Engineer: Which surface does the binder cover on this target, an HTH luxR-type domain-containing protein from the Terrabacteria group?

The target sequence is MAAGAHGAVLLAEGLAEEALPVLRDACRRWHELGAVYDAAGACVRLAAAYRALGDEVSAEAEAARAEAAFERLGAHRPVPELPDGLTRRECEVLALVADGRSNRVIGERLFISDRTVARHLTNIFGKIGVTSRTQAVRYAIDHRLTLTR

The starting 76-residue minibinder is SEEEFIKEDIRELRENALKVLEKGKDEKALLEAIVSAESALSEIKDSKSPAIREAYKALRKELRKLKRAAIEAANQ

The predicted pose of the binder on its target:
């Protein structure tokens, strides 16, 4: 995460040549950790850095990688069975709860209101059989539904 | 109702995605909006409800715009 932020700052400052190794390292680490969202962001930034340096071949390669990553983020990949009939979106909400995010922050991340987040949580609590946020956090940890970074 | 909830979820997402598109250059917000939209679309892609199918099509259109904007932002 820190390397991705550092590379993004360097790129914004017009230091594309210095940003390249930082962004490549961040992308490699995120792929190794399975952090697909962060890796896709790194690919987008790598493409920008290569274009700033005039390396269109590398820029196109990274843009293609970013496109493939966006497709994988939207695809239903084979995953261990989602517990208790939870949907992918509900698992995303639950993971953010386990990460300690407030309903407001979850809403900001998902681009919906905190009221709509609360409705997602009500549905989730009913599906997993819990009555409190603390119990939901425990459930998420026990079923490994936490964010991968 | 569940259908009304789904429509509200999608409507809010679309409206907020438009705000991200209007600003145009916030790569992080664009990527986060893309992830949220992909998740929401996958949840409803097989629905037979005419209202939900319309919401699906509208959000899918916004998703294409978000992806294009993210690539364009990366090229600046």
């Amino acid at each position: 995460m820190a390397a991705g932020a550092h590379g993004a700052v360097l790129l914004a400052e017009g230091l594309a040549e210095e940003a390249l190794p930082v962004l490549r390292d961040a992308c490699r680490r995120w792929h190794e950790l399975g952090a697909v969202y962060d890796a896709a962001g790194a690919c987008v930034r790598l493409a920008a850095a290569y274009r700033a340096l005039g390396d269109e071949v590398s820029a196109e390669a990274e843009a293609a990688r970013a496109e493939a990553a966006f497709e994988r983020l939207g695809a239903h990949r084979p995953v261990p069975e989602l517990p208790d009939g939870l949907t992918r979106r509900e698992c995303e909400v639950l993971a953010l709860v386990a990460d300690g995010r407030s309903n407001r922050v979850i809403g900001e991340r998902l681009f919906i209101s905190d009221r709509t987040v609360a409705r997602h949580l009500t549905n989730i609590f009913g599906k997993i059989g819990v009555t409190s946020r603390t119990q939901a956090v425990r459930y998420a940890i026990d079923h490994r539904l936490t964010l991968t970074r | 109702s569940e259908e009304e909830f789904i429509k509200e979820d999608i409507r809010e997402l679309r409206e907020n995605a438009l705000k991200v598109l209007e600003k145009g250059k916030d790569e992080k917000a664009l990527l986060e909006a893309i992830v949220s939209a992909e998740s929401a679309l996958s949840e409803i892609k097989d629905s037979k409800s005419p209202a939900i199918r319309e919401a699906y099509k509208a959000l899918r259109k916004e998703l294409r715009k978000l992806k294009r904007a993210a690539i364009e932002a990366a090229n600046q």

Analyst: It covers a mostly helical surface, spanning target Y37 and F70, the basic R89, the loop around F111, and the helix bearing T116 and H120. Every structure and outcome here is computed, with designs judged at their predicted interface, and nothing is measured.

Engineer: In the first round, are the binder substitutions D9V and E32M likely to hurt the interaction?

Analyst: Yes, the prediction is far worse, with no reliable pose. D9, in helix 1, pairs with target R89 and hydrogen-bonds to H120, while E32, in helix 2, pairs with target R109. Hydrophobic replacements cannot make those bonds, though either loss could be responsible.

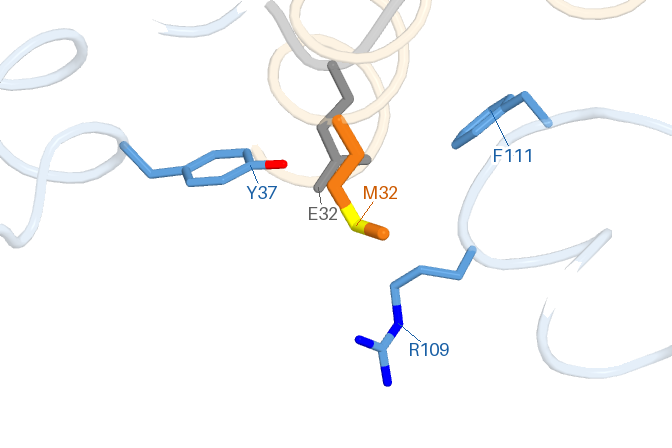
E32M beside target Y37, R109 and F111, with the old side chain gray, the new one orange and target residues blue. Dashes in these pictures mark polar contacts in a single prediction; the discussion ignores those that don't recur across predictions.

Engineer: Would F5E bind less well than the starting design?

Analyst: Yes, far less well in the model, which finds no convincing placement. The helix 1 ring rests against target T116, R119 and H120, and a charged glutamate probably cannot replace that nonpolar packing.

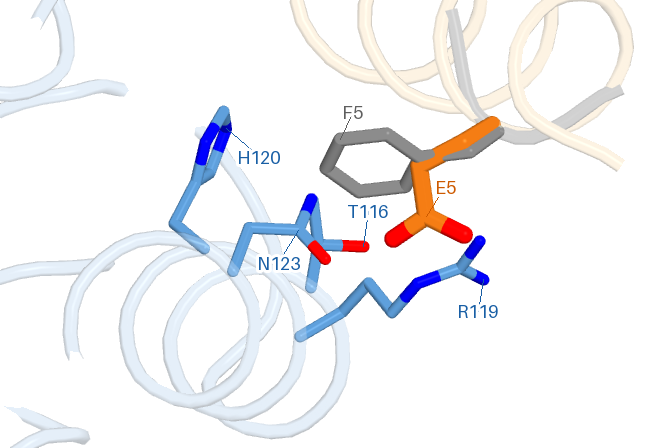
F5E, overlaid on the earlier pose, near target T116, R119 and H120.

Engineer: What happens with E27D?

Analyst: Predicted binding stays put, so E27 remains. The shorter helix 2 side chain gives up its salt bridge to target R45, suggesting that this pairing matters little.

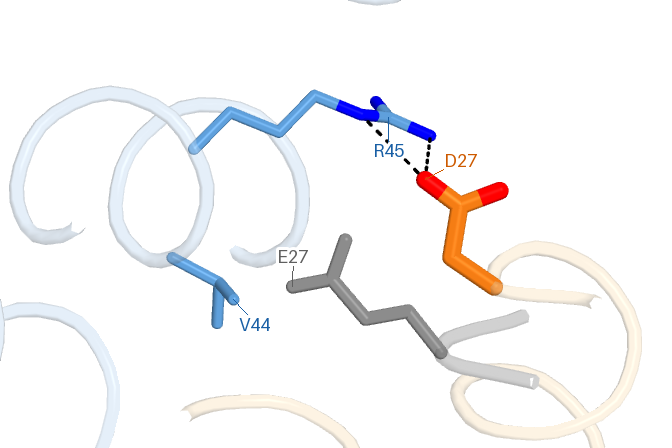
E27D beside target V44 and R45.

Engineer: Does E43Q weaken or strengthen binding?

Analyst: It strengthens predicted binding and is carried forward. This helix 2 position trades a hydrogen bond to target T87 for packing against both T87 and R89, and binder S39 gains a hydrogen bond to R89. A better local fit may explain it.

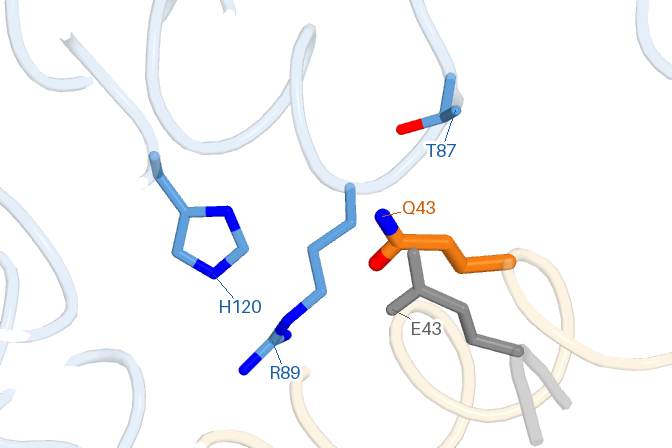
E43Q beside target T87 and R89.

Engineer: Is V20F with K67N better, worse or a tie against the best design so far?

Analyst: Much worse, with no dependable complex predicted. V20 in helix 1 touches target F111, and K67 in helix 3 lies against target F70. Phenylalanine may crowd the first site, or asparagine may fall short of the second.

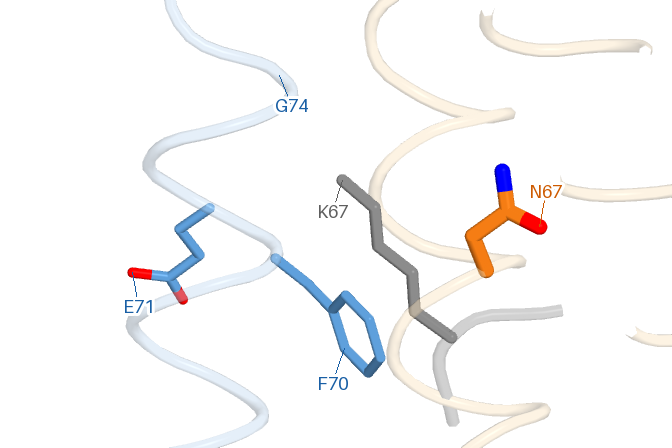
K67N, overlaid on the earlier pose, near target F70, E71 and G74.

Engineer: Does N16E with A33H reduce binding?

Analyst: Yes, sharply in the prediction, leaving the pose uncertain. Both original residues touch target F111, and N16 in helix 1 also hydrogen-bonds to its backbone. Glutamate lacks the amide's donor, and histidine may be too large for alanine's place in helix 2.

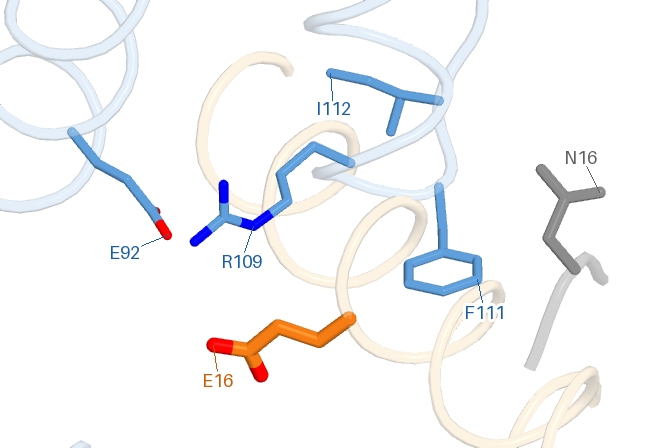
N16E, overlaid on the earlier pose, near target R109, F111 and I112.

Engineer: Is E12S with A40T likely to hurt?

Analyst: Yes, badly, and the model cannot place the binder with confidence. E12 in helix 1 hydrogen-bonds to target S113 and T116, which serine probably cannot reach. Threonine also adds a branch where A40 in helix 2 meets target R89.

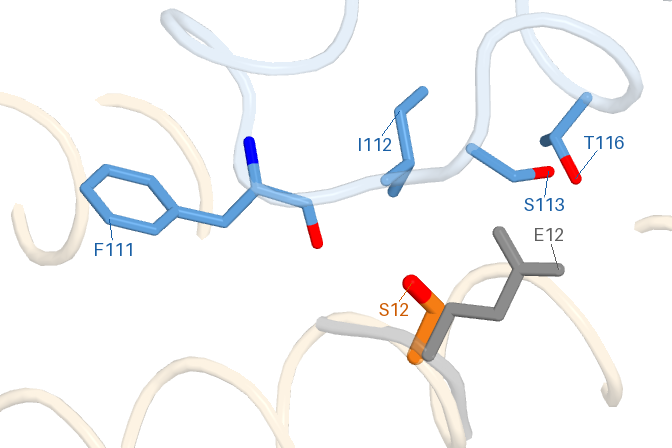
E12S, overlaid on the earlier pose, near target I112, S113 and T116.

Engineer: Would F5L with E27R bind less well?

Analyst: No, about as well by prediction, and neither is kept. Leucine still packs against target R119 and H120, suggesting that position 5 needs hydrophobic bulk more than a ring. Arginine brings a like charge near target R45, and binder E32 loses its R109 salt bridge, though binder E2 gains one with K127.

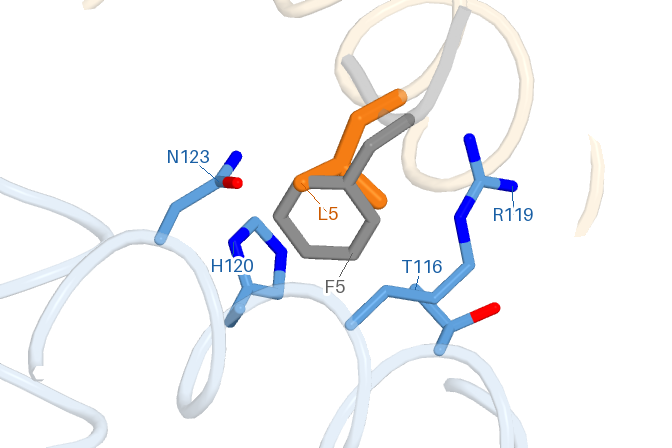
F5L beside target T116, R119 and H120.

Engineer: Suppose I introduce E32D and A40P. What happens?

Analyst: Predicted binding falls steeply, and no credible pose emerges. Aspartate may be too short to pair with target R109, while proline could distort helix 2 beside target R89.

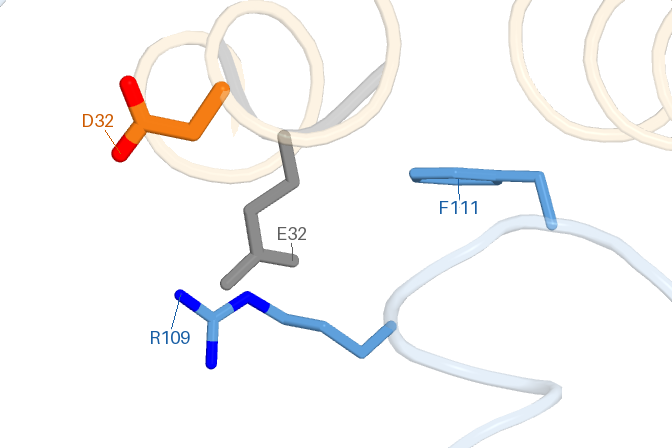
E32D, overlaid on the earlier pose, near target R109 and F111.

Engineer: Does A33S with K45R weaken or strengthen binding?

Analyst: It greatly weakens predicted binding, leaving the placement unresolved. Serine puts a hydroxyl where alanine meets target F111, and arginine enlarges a loop residue touching target H76. These contacts don't readily explain so large a drop from such mild substitutions.

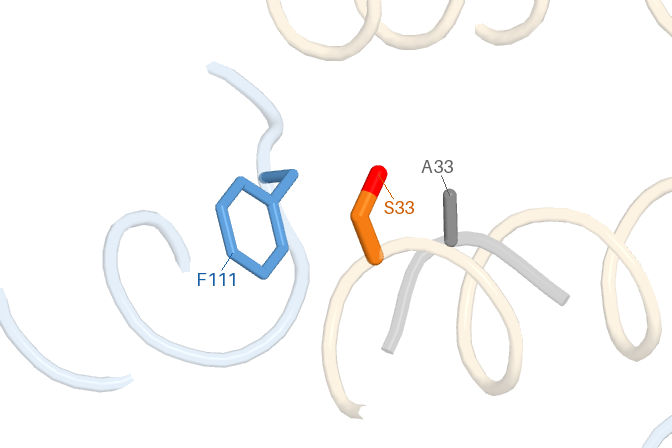
A33S beside target F111.

Engineer: How would you tag Q43D with R64E: better, worse or tie?

Analyst: Far better in the prediction, and both are kept. Where glutamine only packed, aspartate hydrogen-bonds to target T87 and the backbone of R88 and R89. Its short carboxylate seems well placed to accept bonds from those backbone amides. Position 64 in helix 3 has no steady contact before or after, but its contribution cannot be separated.

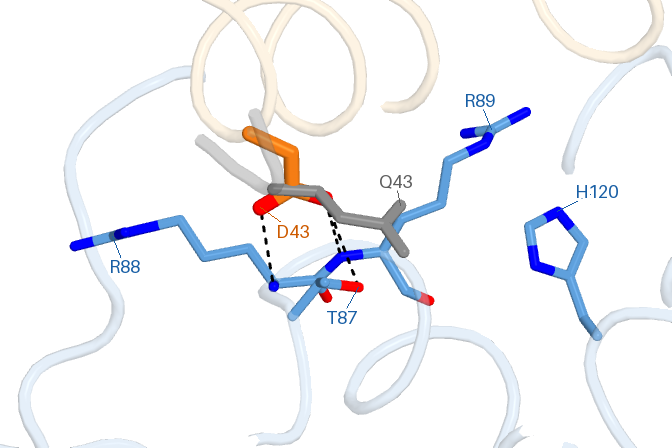
Q43D beside target T87, R88 and R89.

Engineer: Does S39I with N75S reduce binding?

Analyst: No, it increases predicted binding, and both join the best design so far. In helix 2, serine's hydrogen bonds to target R89 and E92 give way to isoleucine packing against G74, R88, R89 and E92. Long charged side chains have nonpolar stems, which may suit it. Position 75 only grazes the target either way, though neither substitution is tested alone.

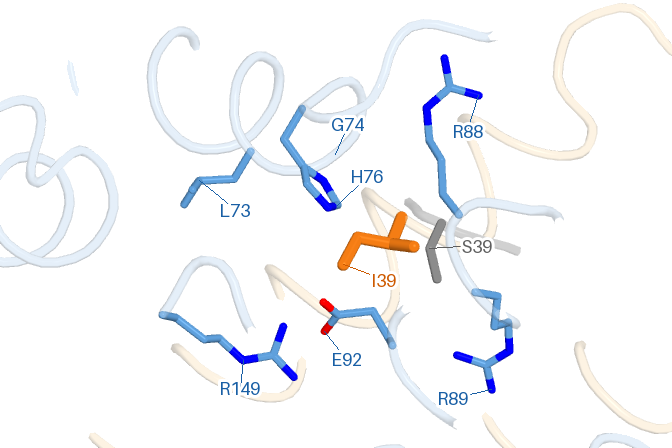
S39I beside target G74, R88, R89 and E92.

Engineer: Is E38D likely to hurt?

Analyst: Yes, the model ranks it worse. E38 in helix 2 packs against target F70 and E71 despite sharing E71's charge. Aspartate only brushes F70, and binder S42 loses its hydrogen bond to the G74 backbone, so length seems useful here.

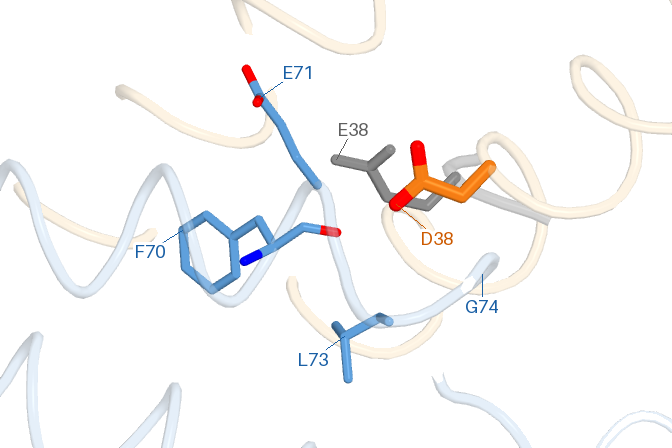
E38D beside target F70, E71 and G74.

Engineer: Would L31A bind less well?

Analyst: Yes, less well as modelled. This helix 2 leucine packs against target Y37 and F70. Alanine scarcely reaches either ring, probably leaving a hydrophobic patch uncovered.

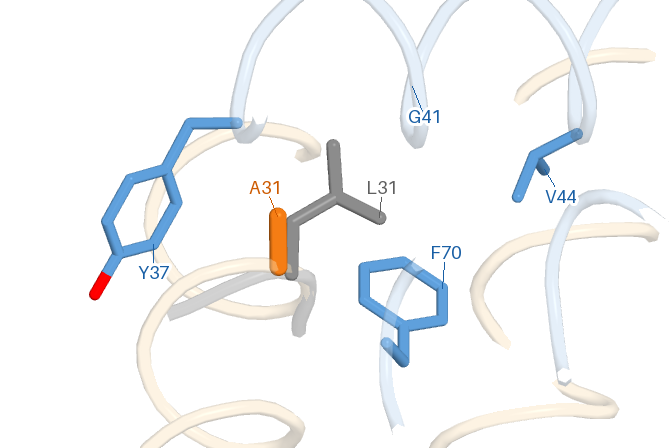
L31A beside target Y37 and F70.

Engineer: What happens with F5Q and D9A?

Analyst: Predicted binding drops heavily, with no trustworthy pose. Glutamine makes the packing against target T116, R119 and H120 more polar, and alanine removes the bonds to R89 and H120. Either could account for it.

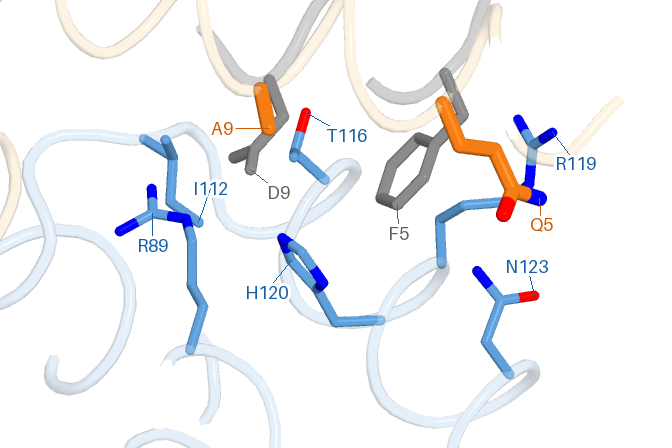
F5Q and D9A, overlaid on the earlier pose, near target R89, T116, R119 and H120.

Engineer: Does S36W weaken or strengthen binding?

Analyst: It weakens predicted binding greatly. Tryptophan keeps this helix 2 position's hydrogen bond to the target R109 backbone and touches more residues, including E92 and L110, but binder L31 loses Y37. The large ring may disturb the helix's seating, although the contacts alone don't explain the size of the drop.

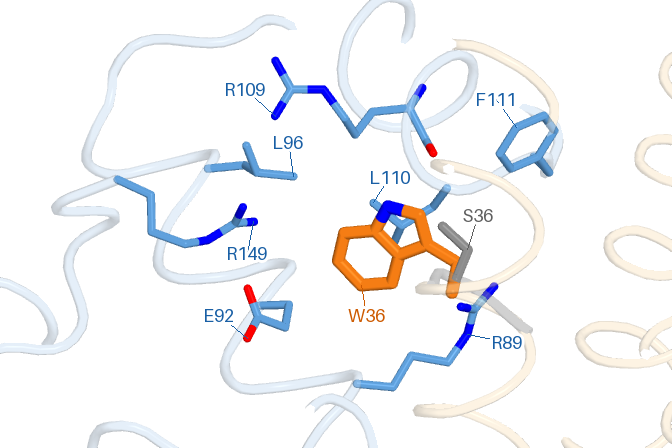
S36W beside target E92, R109, L110 and F111.

Engineer: Is E32G better, worse or a tie?

Analyst: Worse, by prediction. E32 now forms salt bridges with target R109 and R149, hydrogen-bonds to Y37 and packs against F111. Glycine gives these up and may also loosen the helix.

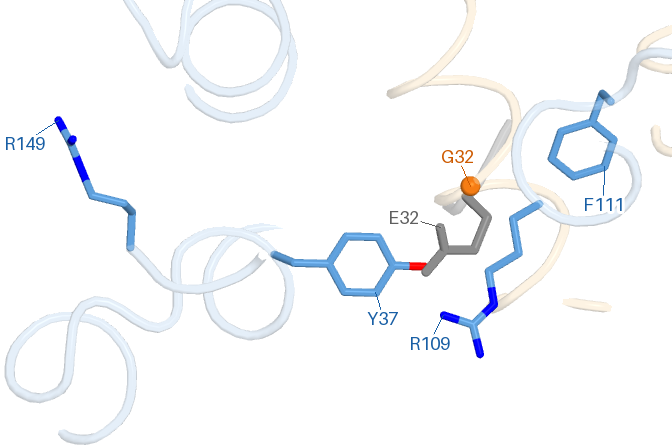
E32G beside target Y37, R109, F111 and R149.

Engineer: Does L13I with E38S reduce binding?

Analyst: Yes, by a large predicted margin. Position 13 in helix 1 shifts its packing from target F111 to I112, while gaining a backbone hydrogen bond to F111. Serine, like aspartate earlier, hardly touches target F70. Both losses of aromatic contact may contribute.

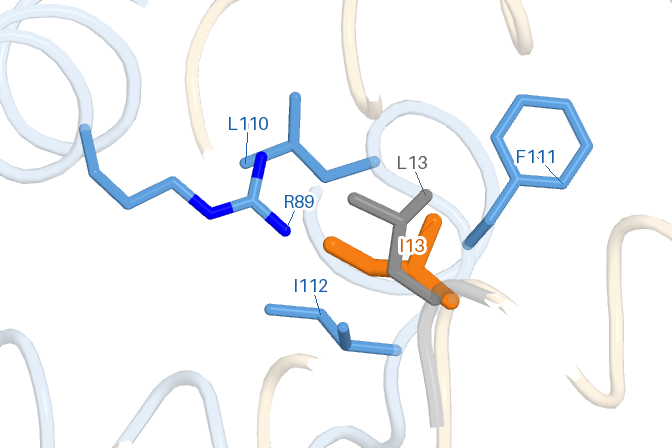
L13I beside target F111 and I112.

Engineer: Which design comes out best overall?

Analyst: The one carrying S39I, E43D, R64E and N75S, which ranks far above the start and has a confidently predicted interface.

Its sequence is SEEEFIKEDIRELRENALKVLEKGKDEKALLEAIVSAEIALSDIKDSKSPAIREAYKALRKELEKLKRAAIEAASQ

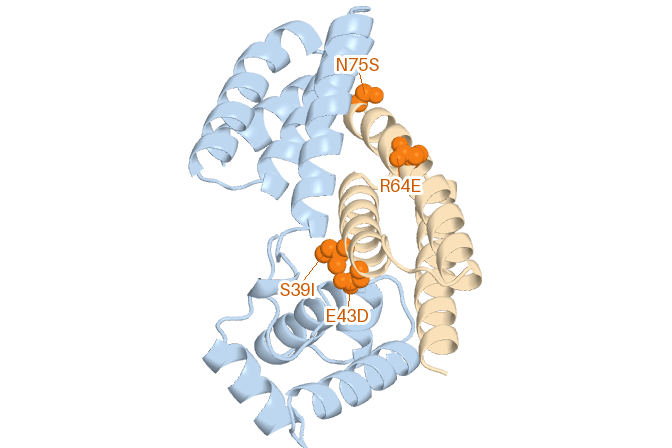
The final complex, with the target pale blue, the binder pale orange and the side chains that differ from the start as orange spheres.

Engineer: What does this target want from a binder?

Analyst: The predictions favor hydrophobic side chains at binder position 5, against target R119 and H120, and at 31, against Y37 and F70. They favor a long acid at 32 for target R109 and R149, enough reach at 38 to meet F70, and a small residue at 36. Position 27 appears tolerant.

From paired substitutions, and so less certainly, they favor aspartate at 43 for the target's R88 and R89 backbone, and isoleucine at 39. On the same footing, they favor keeping binder D9 and E12 for their polar bonds, and L13, N16, V20 and A33 around target F111. They argue against glutamate at 5, tryptophan at 36, and shortening the side chains at 31, 32 or 38.